Biochemist: The target is a plasmid maintenance system killer protein from Eubacteriales.

Its sequence is: MTIIYDSTHMKKLCKDKKYALKAMDLIVYKKLSAIINFIENADSLLDIKNYPSFHFHDLDDEYKDQWAIYVGRTGYRIHIIPQDSNNKLIKKGDVTPYIKNIKIILIKEVSNHYDKQC

The starting antibody Fv is: VH: QVQLVQSGAEVKKPGASVKVSCKASGYTLTDYYINWVRQAPGQGLEWMGWIDPKDGITNYAQKVQGRVTMTADTSTSTAYMDLRSLRSDDTAVYYCARHEFDRPYGHSIGMAVWGQGTTVTVSS VL: DIVMTQTPLSLSVTPGQPASISCKSSQSLENIVGFDELYWYLQKPGQPPQLLIYEASFRASGVPDRFSGSGSGTDFTLKISRVEAEDVGIYYCMQSLQPPYTFGQGTKVEIK

Structure prediction before any mutation:
Amino acid sequence: MTIIYDSTHMKKLCKDKKYALKAMDLIVYKKLSAIINFIENADSLLDIKNYPSFHFHDLDDEYKDQWAIYVGRTGYRIHIIPQDSNNKLIKKGDVTPYIKNIKIILIKEVSNHYDKQC
Amino acid sequence: QVQLVQSGAEVKKPGASVKVSCKASGYTLTDYYINWVRQAPGQGLEWMGWIDPKDGITNYAQKVQGRVTMTADTSTSTAYMDLRSLRSDDTAVYYCARHEFDRPYGHSIGMAVWGQGTTVTVSS
Amino acid sequence: DIVMTQTPLSLSVTPGQPASISCKSSQSLENIVGFDELYWYLQKPGQPPQLLIYEASFRASGVPDRFSGSGSGTDFTLKISRVEAEDVGIYYCMQSLQPPYTFGQGTKVEIK
Repeated sequence: MTIIYDSTHMKKLCKDKKYALKAMDLIVYKKLSAIINFIENADSLLDIKNYPSFHFHDLDDEYKDQWAIYVGRTGYRIHIIPQDSNNKLIKKGDVTPYIKNIKIILIKEVSNHYDKQC
Repeated sequence: QVQLVQSGAEVKKPGASVKVSCKASGYTLTDYYINWVRQAPGQGLEWMGWIDPKDGITNYAQKVQGRVTMTADTSTSTAYMDLRSLRSDDTAVYYCARHEFDRPYGHSIGMAVWGQGTTVTVSS
Repeated sequence: DIVMTQTPLSLSVTPGQPASISCKSSQSLENIVGFDELYWYLQKPGQPPQLLIYEASFRASGVPDRFSGSGSGTDFTLKISRVEAEDVGIYYCMQSLQPPYTFGQGTKVEIK
């Protein structure tokens, strides 16, 4: 699949070890890096849904039309927005019917959502 | 309390179909996958597939692919497993089980909540 | 398909004595984020299966601490430090690394 990053900051968090280690520990970065590699080698968004440890699911409220991928055992998650072949963002209701054909995602956020509640 | 309550025992002839229900209570059905697992008399456990009740997407074990349909009705909080073209070796107890995960830390907990089982007997 | 092999297939144990069950998988159960998708279930007579251990080594809610899971990769062990009468039943290991999810053939635990 193709990954588009919402910003240079987001790309560096996912792809640049030195940059990422300023914001997360090594264990989180290694897991994030493995997930990025999995997605780059996946055939479609269905492969992401089928990978059990990702707990892939849609989000509500301020994250409407975003989807989460868990970074297992860390409290971190990756927020993504699927895109069509024209790089147009796909609304939640349109993802399921076409999930086998979705080959592009935008990475919107990588953060520890559990620690926000403390 | 979270629980899964299944429909009652069924006796069927070869070539018939069976539809087993699994009613969820104490939680929102669309928040978790439902697995279906069967157990032939005196045998081990066999995974049949799962359904995501939120979108209806399924994954079926190859052995039952083409004969099984898993569905969910969110208005009644009920999952269904329909097995067609029954054979005598489909005689088993059929279980539904909720797939659990730890939302704060993302542990895959597995099948922590099980239905009581539905006995399906296929005999001529 | 990932084949799960349990040994022994049957155990007869004096109450209060330890028990150990081995589960071997035909390939590594380690997922891409570095933990094992290996689960242990107990099926007591006349009951549905109940979850004991998740992700190889974590006890499920309400499971007594006499149950422990260990191992990694392809080799896993369930230990019961002191077997009690309520522990009688059939123990299954299961993998959920990839569909189809597969179970071991089961280990029947009985009291002498």

Where does the antibody sit?

Structural biologist: On a patch of helices and loops. VH CDR2 faces K49 and D58, VH CDR3 lies along Y70, R73 and Y114, and VL CDR1 meets F38, Y51 and F54. Antibody residues carry VH or VL, the rest are the target's, and numbering runs sequentially along each chain. All structures and binding outcomes here are computed predictions, not measurements.

Biochemist: What happens with VH K54S + VH D55T + VL Y101F?

Structural biologist: This candidate is predicted to bind far more tightly and becomes the working design. VH S54 replaces lysine's salt bridge to D58 with hydrogen bonds to D58 and K92. VH T55 gives up a salt bridge to K49 and rests against W67, while VL F101 keeps the contact with P52. Small, neutral side chains may suit this mix of charges, though no mutation can be credited alone.

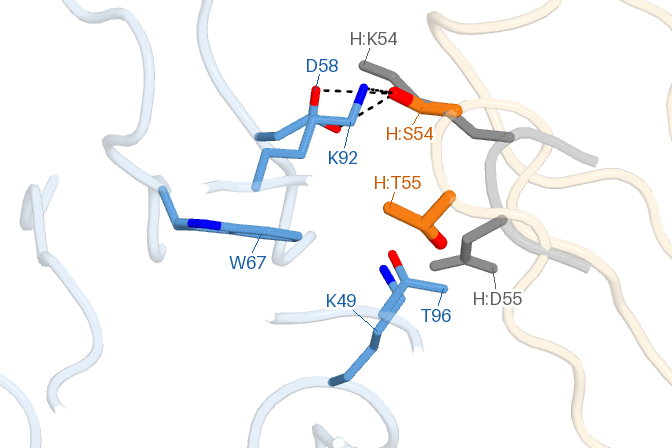
VH D55T and VH K54S near K49, D58, W67 and K92, with old side chains gray, new ones orange and target residues blue. In every panel, a dashed line is a polar contact in that particular model; some don't hold up in repeat predictions, and the text doesn't count them.

Biochemist: And VH I57L + VH R103N + VH G106L?

Structural biologist: The calculation strongly disfavors it, so the working design stands. Beforehand, VH I57 lies against K49, T96 and I99, and the backbones of VH R103 and VH G106 hydrogen-bond to Y70 and H55. The mutant cannot be placed reliably, so contacts cannot identify the cause.

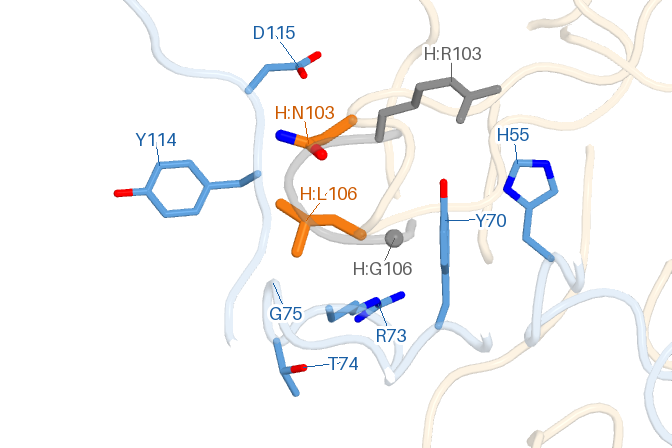
VH G106L and VH R103N, with H55, Y70, R73 and Y114.

Biochemist: What about VH Y33F + VL E55D?

Structural biologist: That is expected to hurt greatly and is dropped. VH F33 still touches K49 but lacks the hydroxyl that bonds to K49 and the backbone of F56. The shorter VL D55 keeps the salt bridge to R73, so I suspect the missing hydroxyl, although VH CDR3 also loses backbone bonds to Y70 and H55.

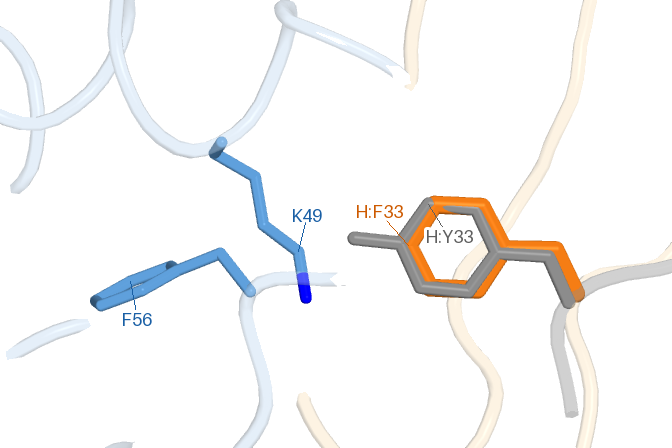
VH Y33F beside K49 and F56.

Biochemist: How does VH R103D + VH H107P + VL F35L fare?

Structural biologist: The predicted effect is strongly negative, and none is kept. VH D103 loses the backbone bond to Y70, and VH P107 only grazes R73, where histidine packs. VL L35 still covers G72 and R73. The trouble probably lies in VH CDR3, where a reversed charge and a rigid proline could reshape the loop.

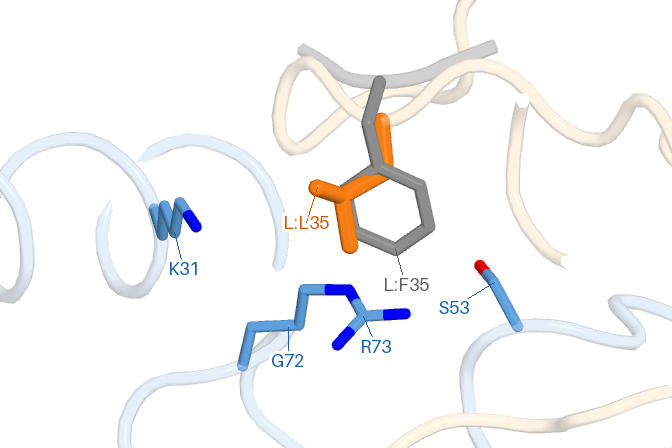
VL F35L near K31, S53, G72 and R73.

Biochemist: And VH N59S + VH D102S + VL F58Q?

Structural biologist: It is predicted to bind more weakly and is set aside. VH S59 loses asparagine's hydrogen bond to N50, and VL Q58 hardly reaches R73, against which phenylalanine packs. Either loss could matter. VH position 102 only brushes Y70 with either side chain.

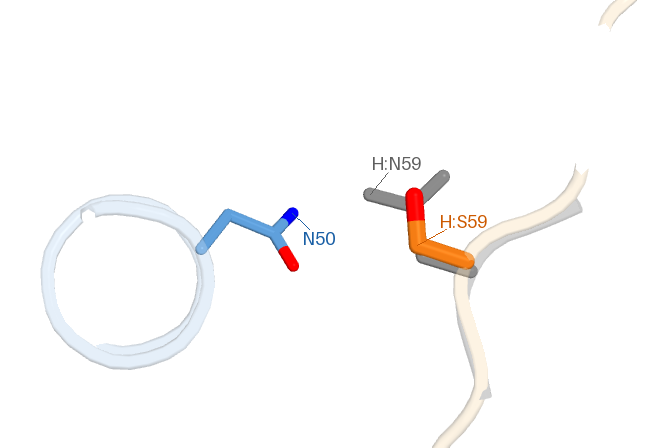
VH N59S beside N50.

Biochemist: What does VH N59D + VH F101V + VL F35T do?

Structural biologist: It is predicted to destabilize the complex, so the working design stays. The N50 hydrogen bond disappears again. VH V101 still meets H55 and Y70, while VL T35 keeps R73 but lets go of G72. Replacing both rings with small side chains may loosen the fit, and VH CDR3 trades backbone bonds to Y70 and H55 for one to R77.

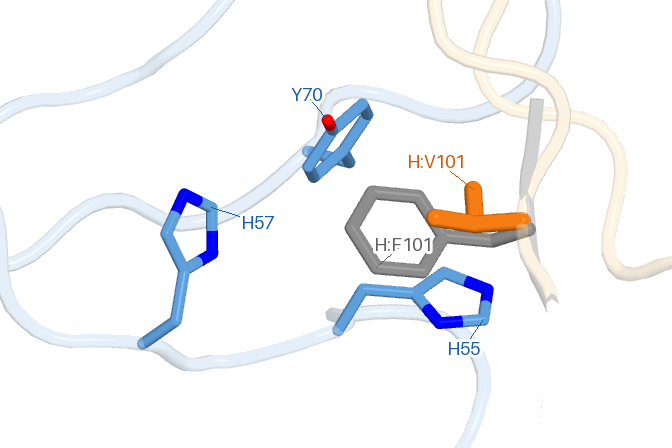
VH F101V with H55, H57 and Y70.

Biochemist: What about VH H107S + VL I32V?

Structural biologist: The pair is expected to help and joins the working design. VL V32 loses I35 but retains F38, Y51, F54 and its backbone bond to Y51. VH S107 largely withdraws from R73, while VH Y105 now packs there and VL F35 reaches K31. Smaller side chains may let their neighbors settle, but the contacts offer no clear explanation.

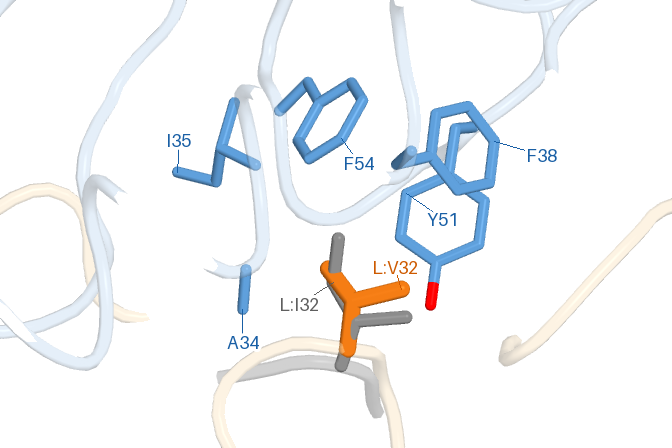
VL I32V among A34, I35, F38, Y51 and F54.

Biochemist: And VL V32A + VL L97I?

Structural biologist: Predicted binding is much weaker, and both are discarded. VL A32 holds on to Y51 but no longer reaches F38 or F54. VL I97 gains packing against Y51, which leucine only skims. Alanine is probably too small for an aromatic pocket that accepts valine or isoleucine.

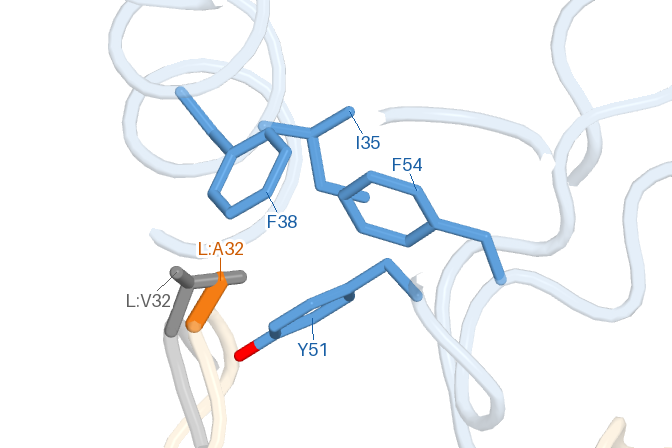
VL V32A with I35, F38, Y51 and F54.

Biochemist: How about VH T55D + VH G106D + VL E37L?

Structural biologist: This candidate is strongly disfavored by the calculation and goes no further. VH D55 leaves W67 and regains the K49 salt bridge. VH D106 goes from glycine's light contacts to packing against Y70 and Y114 and pairing with R77. VL position 37 stays marginal beside S53. However, hydrogen bonds from VH Y33 to F56 and VH S54 to D58 vanish, which may outweigh the new salt bridges.

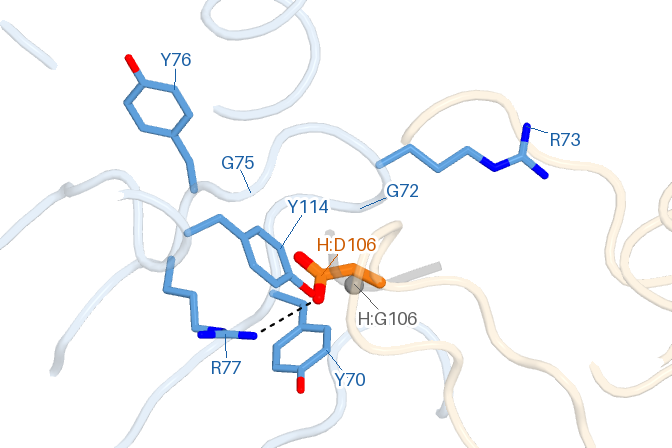
VH G106D near Y70, R73, R77 and Y114.

Biochemist: And VH T55D + VH G106D + VH S107A?

Structural biologist: Again the predicted effect is large and negative, leaving the working design unchanged. The same salt bridges form and the same bonds to F56 and D58 break, while VH A107 packs against R73 more than serine does. The repetition points to the shared aspartates without separating them.

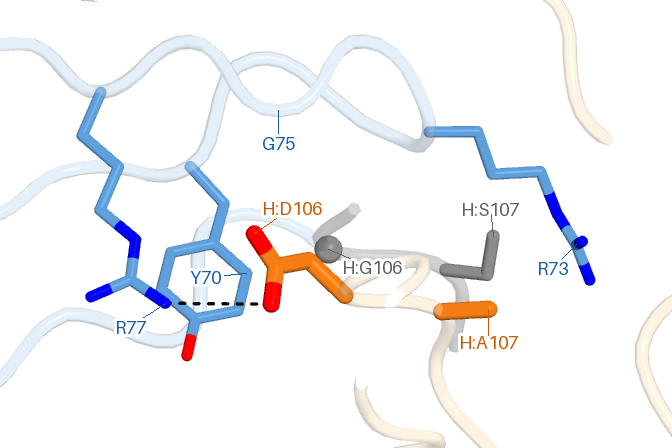
VH G106D and VH S107A with Y70, R73, G75 and R77.

Biochemist: What comes of VL F58L + VL S96R?

Structural biologist: It is expected to hurt and is not retained. VL L58 scarcely touches R73, and VL R96, like serine, only brushes P52. Leucine is hydrophobic but lacks the flat aromatic face that suits arginine, a plausible cost. Elsewhere, VH W50 and VL P99 lose their packing against P52.

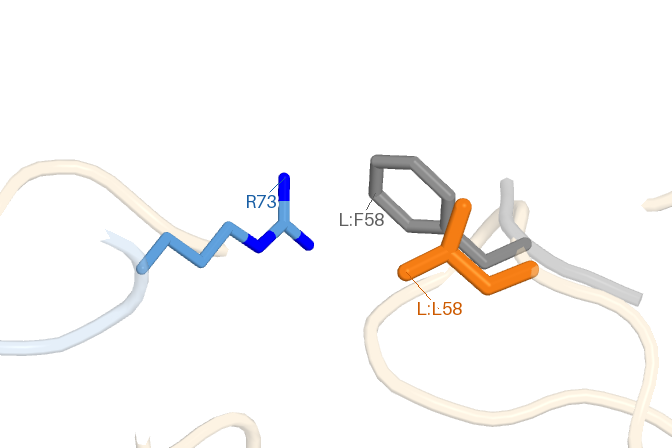
VL F58L beside R73.

Biochemist: And VH F101L + VL N31T + VL V33F?

Structural biologist: Together they are predicted to destabilize the complex, so none carries forward. VH L101 keeps H55 but loses Y70, and VL T31 shifts from Y51 to S53. VL F33 spreads beyond K31 and I35 to S53, F54, V71 and G72. Yet VH CDR3 loses hydrogen bonds to H55, Y70 and T74, perhaps because the added bulk displaces it.

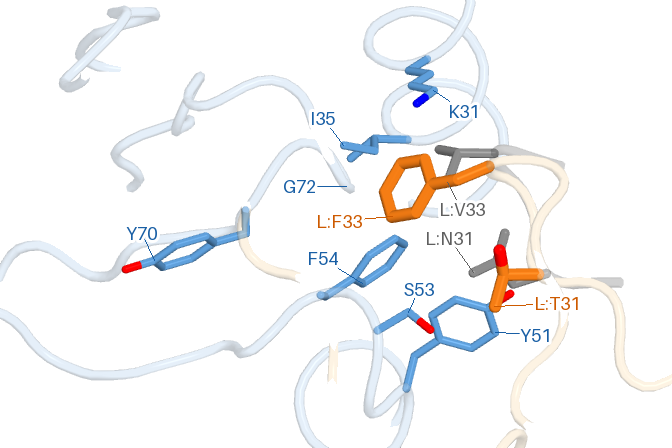
VL V33F and VL N31T near K31, I35, Y51, S53 and F54.

Biochemist: What about VH P104Y + VL N31D + VL F35I?

Structural biologist: The calculation favors this candidate, which becomes the working design. VL D31 keeps Y51 and adds a hydrogen bond to S53, whose hydroxyl suits a carboxylate. VH Y104 meets Y114, as proline does, and VL I35 exchanges K31 for G72 while staying against R73. The new bond may contribute, but its effect is not isolated.

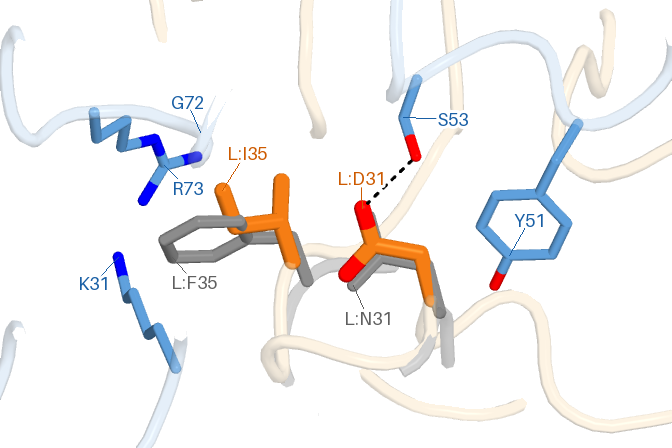
VL F35I and VL N31D with Y51, S53, G72 and R73.

Biochemist: How does VH G106P + VL F58G fare?

Structural biologist: It is predicted to bind far more weakly and is dropped. VH P106 presses against Y70 and G75, where glycine makes little contact, and VH Y105 loses its backbone bonds to R73 and T74. Proline may force an unsuitable loop shape. VL G58 also abandons R73, so either mutation could be responsible.

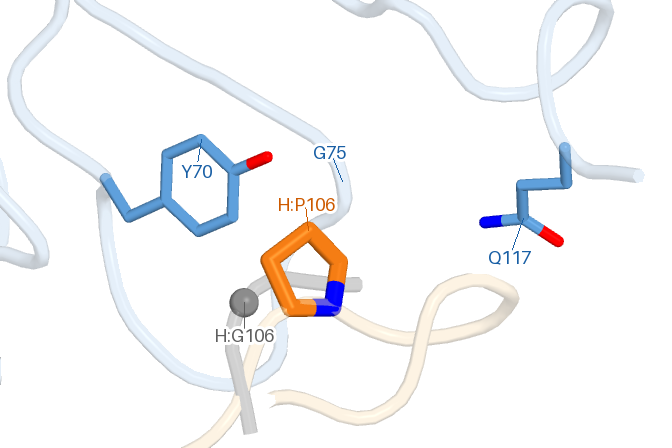
VH G106P near Y70, G75 and Q117.

Biochemist: And VH I57F + VH S108D?

Structural biologist: The predicted effect is about neutral, so the working design stays. VH F57 keeps K49 and T96 and swaps I99 for L46. VH D108 loses serine's hydrogen bond to H55. Elsewhere, VH S54 releases K92 while VH R103 gains a backbone bond to R77, so gains and losses may cancel.

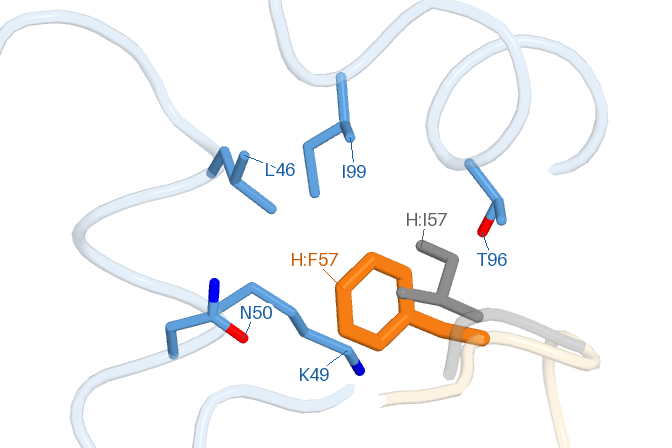
VH I57F among L46, K49, T96 and I99.

Biochemist: Which design comes out best overall?

Structural biologist: The one carrying VH K54S + VH D55T + VH P104Y + VH H107S + VL N31D + VL I32V + VL F35I + VL Y101F. It is predicted to bind far more tightly than the start, with a confidently modelled interface.

Its sequence is: VH: QVQLVQSGAEVKKPGASVKVSCKASGYTLTDYYINWVRQAPGQGLEWMGWIDPSTGITNYAQKVQGRVTMTADTSTSTAYMDLRSLRSDDTAVYYCARHEFDRYYGSSIGMAVWGQGTTVTVSS VL: DIVMTQTPLSLSVTPGQPASISCKSSQSLEDVVGIDELYWYLQKPGQPPQLLIYEASFRASGVPDRFSGSGSGTDFTLKISRVEAEDVGIYYCMQSLQPPFTFGQGTKVEIK

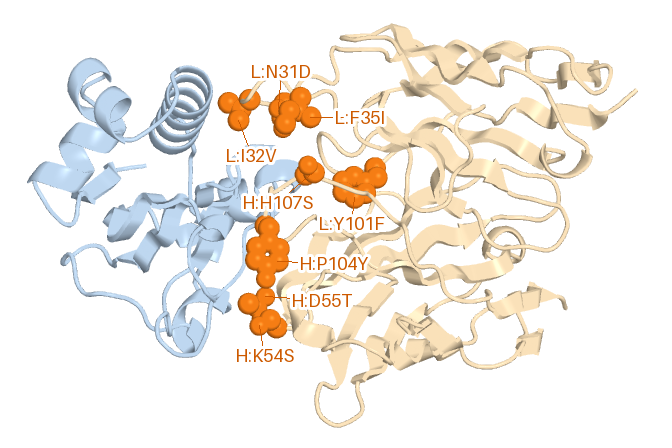
The whole final complex, with the target pale blue, the antibody pale orange and side chains that differ from the start as orange spheres.

Biochemist: So what does this target want from a binder?

Structural biologist: Around K49 and D58, the predictions favor a hydrogen-bond network: the hydroxyl of VH Y33, small neutral VH S54 and VH T55, and VH N59 reaching N50. VH D52 supplies the salt bridge to K49, with a hydrophobic side chain at VH position 57 alongside. The pocket of F38, Y51 and F54 favors a branched hydrophobe such as VL V32, with VL D31 bonding to S53 nearby. R73 is best served by acidic VL E55, aromatic VL F58 and backbone pairing with VH Y105. Rings at VH W50 and VL F101 cover P52, and VH F101 covers H55 and Y70.

The predictions disfavor candidates that replace VH G106, restore aspartate at VH position 55, remove the VH Y33 hydroxyl, the VH N59 amide or the VL F58 ring, or shrink VL V32 to alanine. Because the mutations come in groups, each preference is an inference. Overall, the calculation favors preserving the hydrogen bonds and the fit of VH CDR3 over adding bulk or salt bridges at their expense.